# Varying a minibinder against twinfilin

The target was the ADF-H domain of twinfilin from Aedes aegypti.

Target sequence: GINCPISDPTSQALIDMRRGAYNYLQFRIDLEEEKIHVVNAANIDILKLPSQIPKDHARYHLYLFKHQHEGNHLDSVVFVYSMPGYTCSIRERMMYSSCKGPFSATIEKHGIEITKKIEIDNGEELTEEFIYEELH

Starting binder: GMTFEEAVKKTFEEEKAILMQEYAEEVEDQKAQGASAAAIKEFTDGFPDLLEDMEKIIVRRVRKRMQQ

The two are predicted to dock like this:
Amino acid sequence: GINCPISDPTSQALIDMRRGAYNYLQFRIDLEEEKIHVVNAANIDILKLPSQIPKDHARYHLYLFKHQHEGNHLDSVVFVYSMPGYTCSIRERMMYSSCKGPFSATIEKHGIEITKKIEIDNGEELTEEFIYEELH
Amino acid sequence: GMTFEEAVKKTFEEEKAILMQEYAEEVEDQKAQGASAAAIKEFTDGFPDLLEDMEKIIVRRVRKRMQQ
């Protein structure tokens, strides 16, 4: 992988999410700078997660998935790489795939434990049922 | 079973062929724009990571399709 530095606002957003301010972060890579920027930090319902996925750009996402499994309440952070196929350049797709590992490590150094990494090409797939099945 | 593995392999080889053409075109575009050999190598070194992610997407897509 390629180490892709993060912007200061991105670092702050990770700290804020760790502290419980947000359940959702979206990131983009500026291909020219080769730097990761936070582009959204919010509290969103799981039903709104598919609508957050651009159809024409790659993105990374963090979502805190609060759910029940076998009688236990679980808080699972999922890391999502959304890679639209035909509408997203190969240069963009290559950069996101190369930076994914190092960025995941940076997220964990900020104190956020990633439970599962998920790669998708269609935001409509990112439903509660899909995420649950990926985790269990 | 074997239908799942065969579907994944077939889909992956088909999509990889398309990706290889996009990849070759991008490398040629970078050369035409005057990119250094080092810059091109940085781009091309990312290809295995992209193939790995593409395979993961295909596996999940085929699994979902066969569950329905």

All structures and effects on binding described here came from a prediction model, not from measurements.

## The middle of the second helix

The starting binder served as the first template. G46A added a methyl group to a glycine that grazed target Met94 and Ser98. Predicted affinity held steady, so the template stayed. The alanine rested against Met94, apparently adding little.

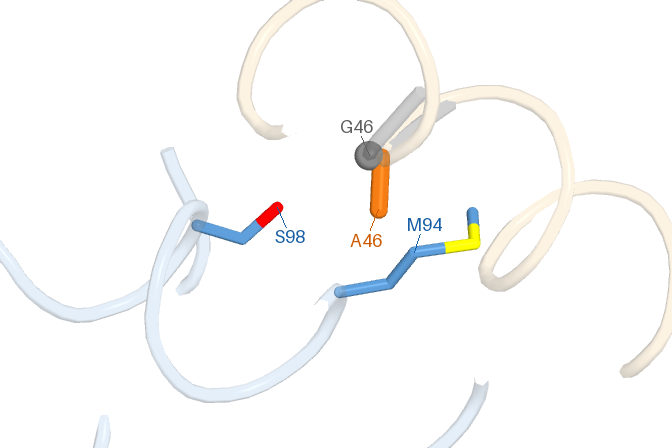
G46A beside target Met94 and Ser98, with the old residue gray, the new one orange and the target's residues blue. Only one of the repeated predictions is pictured each time, with dashes for its possible hydrogen bonds; the text goes by what most predictions agree on, which may be fewer bonds.

In D49Q+K56H+I57W+Q67R, the aspartate had touched target Ser97 and Ser98, the lysine had paired with Glu119, and the isoleucine had lain across Glu119, Ile120 and Asp121. Binder Gln67 had no steady partner. Predicted affinity decreased sharply. The tryptophan reached toward target Met83 through Tyr86, leaving Glu119 and Ile120, while the histidine lost the salt bridge. A poorer fit around Glu119 may have been responsible.

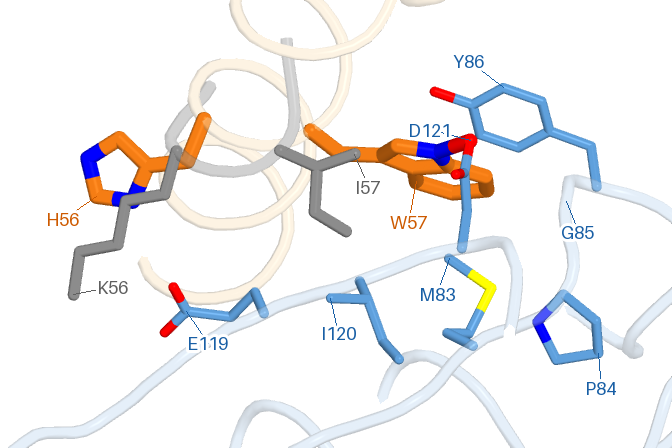
I57W and K56H with target Met83 through Tyr86 and Glu119 through Asp121.

## Around target Ile90 and Met94

Y23I replaced a first-helix tyrosine that leaned on target Met94. The predicted effect was positive, and this design became the template. Isoleucine touched both Ile90 and Met94, and binder Phe43 also reached Ile90. A compact, nonpolar side chain probably suited this greasy patch better.

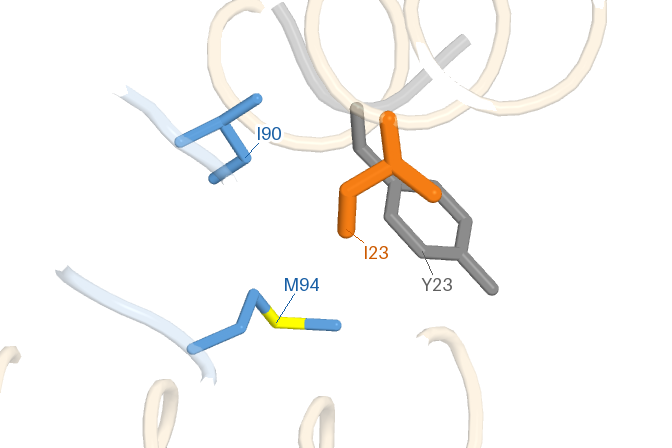
Y23I beside target Ile90 and Met94.

A17K+G46S+D49A+K56S changed an alanine outside the interface, the glycine near target Met94, the aspartate against Ser97 and Ser98, and the lysine paired with Glu119. The predicted effect was neutral. The new serines hydrogen-bonded to target Ser98 and Glu119, perhaps only offsetting the lost salt bridge, and the template was kept.

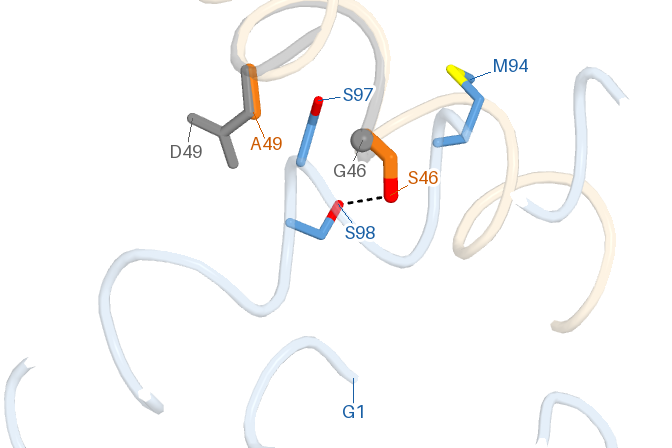
D49A and G46S with target Met94, Ser97 and Ser98.

L19A+G46A+D49A+K56A put alanine at the same three second-helix positions and in place of a leucine touching target Ile90. Predicted affinity increased slightly, and all four were carried forward. Binder Ala19 only brushed Ile90, while the other alanines met target Met94, Ser97 and Glu119. Alanine's preference for helices may have helped, as may removing a positive charge near target Lys100.

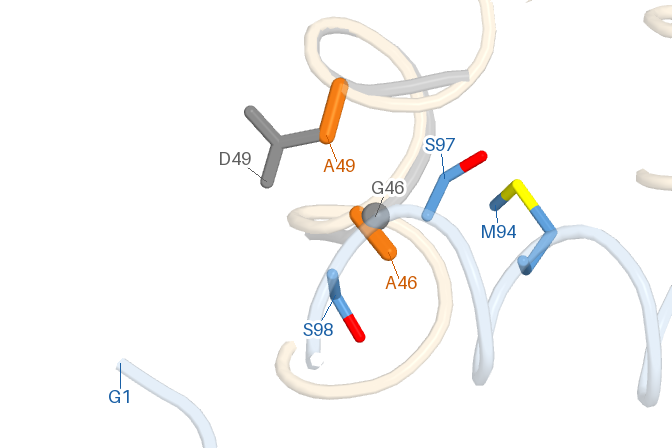
D49A and G46A with target Met94, Ser97 and Ser98.

E15F+A19W+F43W+M54F introduced large aromatics. Binder Phe43 had contacted target Arg91 and Met94, while the other three had skimmed Met83, Tyr86 or Ile90. The predicted effect was strongly negative. The binder docked differently, with its Trp19 on target Met94 and its Trp43 on Tyr86 and Ile90, suggesting that the original arrangement could not hold so much bulk.

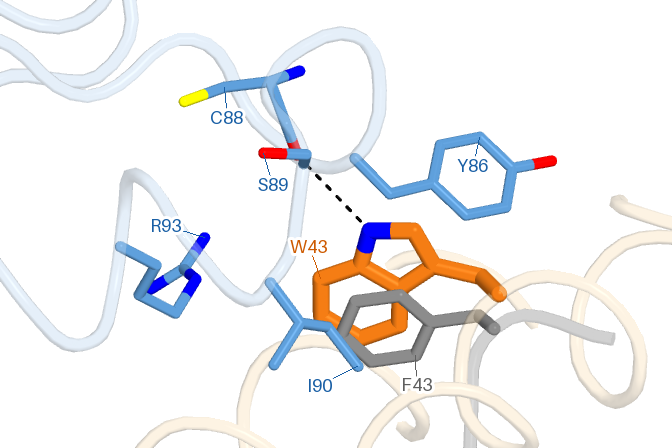
F43W near target Tyr86, Cys88 and Ile90, with the old binder laid onto the new pose.

T44S trimmed a threonine in marginal contact with target Met94. Predicted affinity hardly moved, and threonine stayed. Serine was just as peripheral, so the missing methyl group probably mattered little.

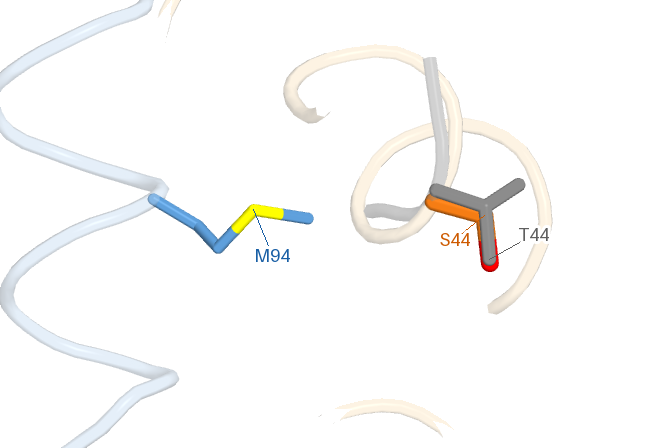
T44S beside target Met94.

## Between the target's helix and strands

D53V removed an aspartate that touched target Tyr81, hydrogen-bonded to Ser97 and paired with Lys100, but sat against negatively charged Glu119. The predicted effect was negligible, leaving the template unchanged. Valine fitted against Tyr81, Met83, Ser97 and Glu119, where nonpolar contact and relief from repulsion may have balanced the lost polar bonds.

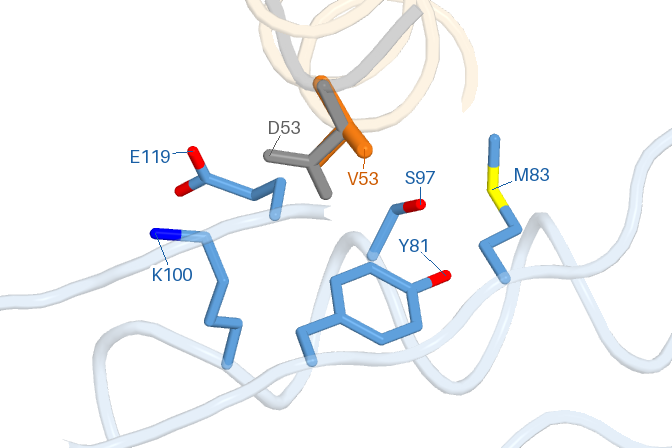
D53V among target Tyr81, Met83, Ser97, Lys100 and Glu119.

F47L shrank a phenylalanine resting on target Met94. Predicted affinity was similar, and the mutation was not kept. Leucine scarcely reached Met94, implying that the ring's contact was dispensable.

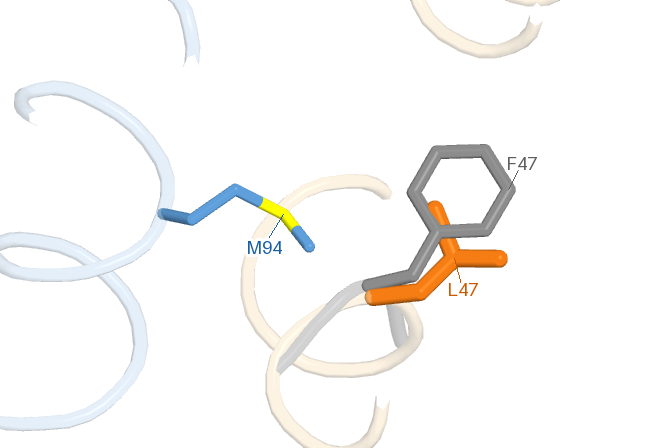
F47L beside target Met94.

A17K+E42K+F47L+D53N combined that mutation with changes to the noncontacting alanine, a glutamate near target Glu34, and the aspartate paired with Lys100. There was no clear change in predicted affinity, so the template stood. Binder Lys42 formed a salt bridge with target Glu34, and the asparagine hydrogen-bonded to Ser97 and Lys100. These favorable-looking contacts did not explain the lack of gain.

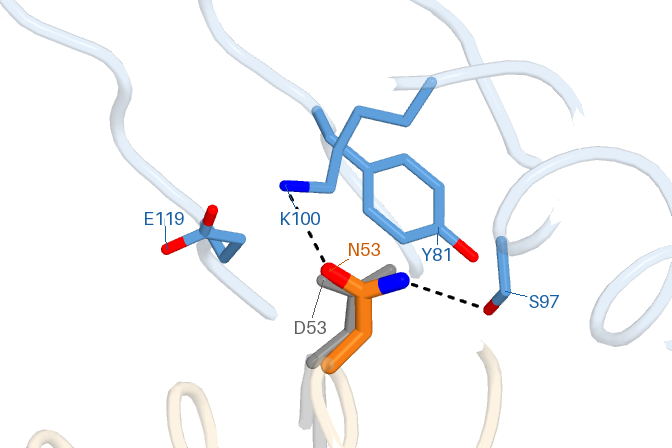
D53N among target Tyr81, Ser97, Lys100 and Glu119.

## The acidic patch and nearby contacts

E22L+D53Y+I57K+R60Q replaced the salt-bridge partners of target Arg93, Lys100 and Glu134, along with the isoleucine spanning Met83 and Glu119 through Asp121. A large decrease in predicted affinity followed. The lysine paired with target Asp121 and Glu125, and the tyrosine met Tyr81, Met83 and Glu119. However, all three old bridges vanished, as did binder Arg61's bridge to Asp121, and those losses plausibly outweighed the gains.

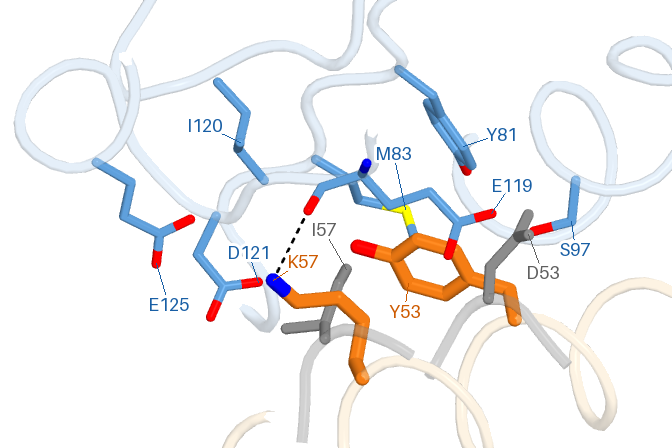
D53Y and I57K with target Tyr81, Met83, Glu119, Asp121 and Glu125.

D29R+F47T+D53V+K64R altered the phenylalanine on target Met94, the aspartate by Lys100, and binder positions 29 and 64, which lacked steady contacts. The predicted effect was slightly positive, making this the template. Binder Arg64 formed a salt bridge with target Glu125, and binder Arg60 regained one with Glu119. The valine met Tyr81, Met83 and Glu119, while the threonine grazed Met94. Since D53V alone had been neutral, arginine's longer reach at 64 was a plausible cause, though never tested separately.

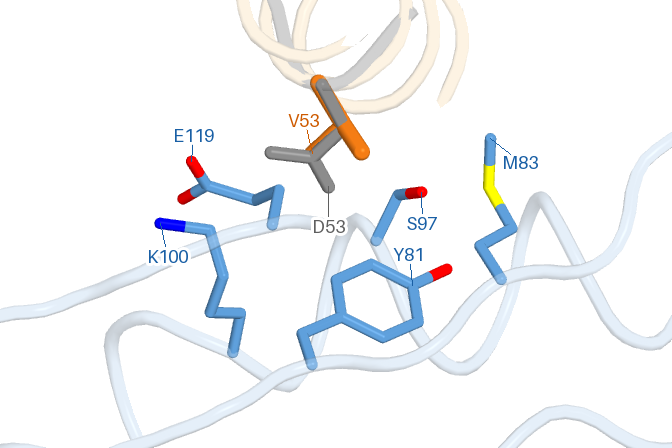
D53V with target Tyr81, Met83, Lys100 and Glu119.

E22Q took the charge off a glutamate that touched target Ile90 and paired with Arg93. Predicted affinity stayed level, and glutamate was retained. Glutamine kept the Ile90 contact and hydrogen-bonded to Arg93, apparently an adequate substitute.

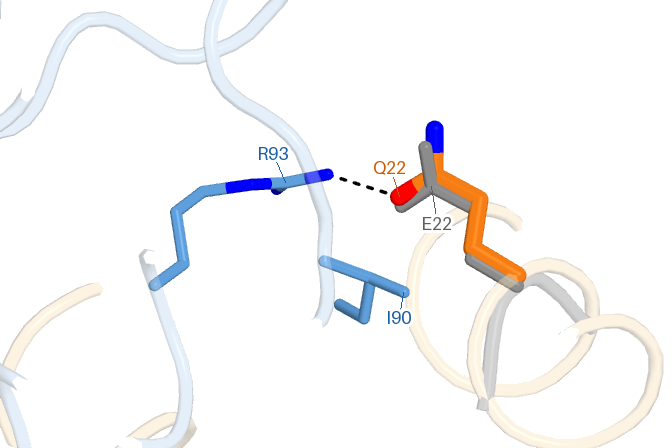
E22Q beside target Ile90 and Arg93.

R61V replaced the arginine paired with target Asp121. The predicted effect was roughly neutral, and the template remained. Both this bridge and binder Arg64's disappeared, while the first helix picked up contacts with target Tyr86. Either those compensated or the two bridges contributed little.

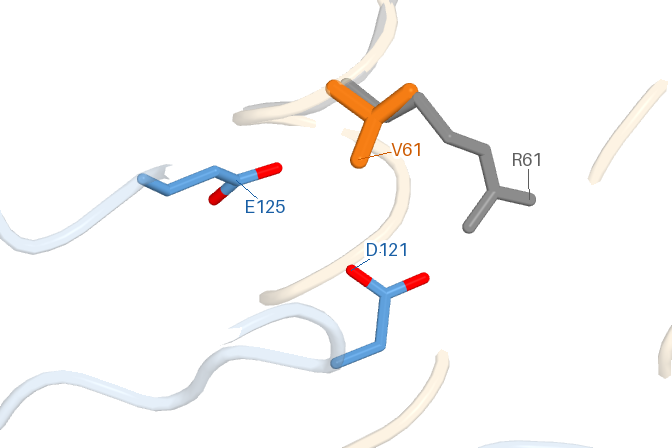
R61V near target Asp121 and Glu125.

T44L+A46V+V53W+R61K changed two residues beside target Met94, the valine against Tyr81, Met83 and Glu119, and the arginine paired with Asp121. Predicted affinity decreased steeply. Lysine preserved the bridge, the tryptophan extended to target Asp121, and the new valine touched Met94 and Ser98. Binder Glu26 and Phe43 lost contact with target Arg91 and Ile90, respectively, so the extra bulk may have disturbed the fit along the target's helix.

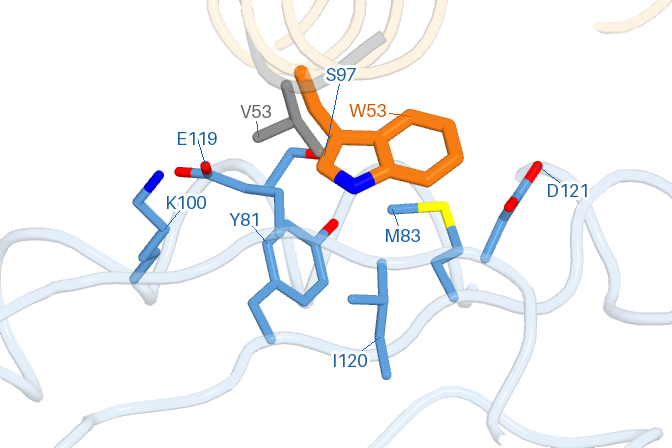
V53W among target Tyr81, Met83, Glu119 and Asp121.

## The whole interface

The best design combined L19A+Y23I+D29R+G46A+F47T+D49A+D53V+K56A+K64R. Its interface was confidently modelled, and its predicted affinity was far above the starting binder's.

Final binder: GMTFEEAVKKTFEEEKAIAMQEIAEEVERQKAQGASAAAIKEFTDATPALLEVMEAIIVRRVRRRMQQ

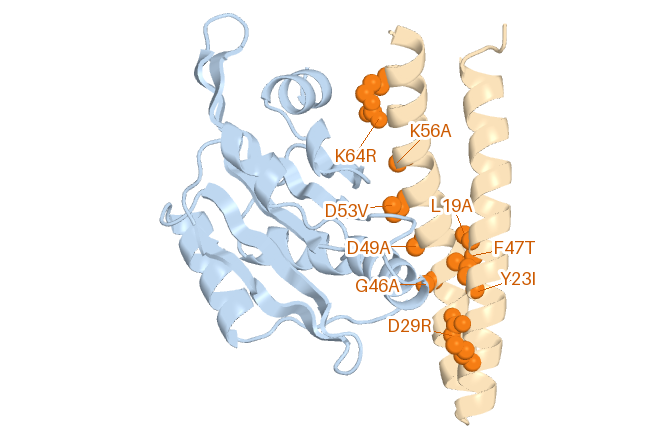
The final complex, with the target pale blue, the binder pale orange and side chains that differ from the start as orange spheres.

The predictions favored nonpolar cover for target Ile90 and Met94, supplied by binder Ile23, Phe43 and Leu50. Isoleucine at 23 was the only mutation shown to help on its own. Small residues suited binder positions 46, 49 and 56, while Val53 and Ile57 fitted the target's strands around Met83 and Glu119. Aspartate and asparagine were also tolerated at 53.

Binder arginines at 60, 61 and 64 complemented target Glu119, Asp121, Glu125 and Glu134, although the bridges from 61 and 64 appeared replaceable. The predictions disfavored combinations that put large aromatics at 53 or 57, crowded several around the target's helix, or removed binder Ile57 along with several salt bridges.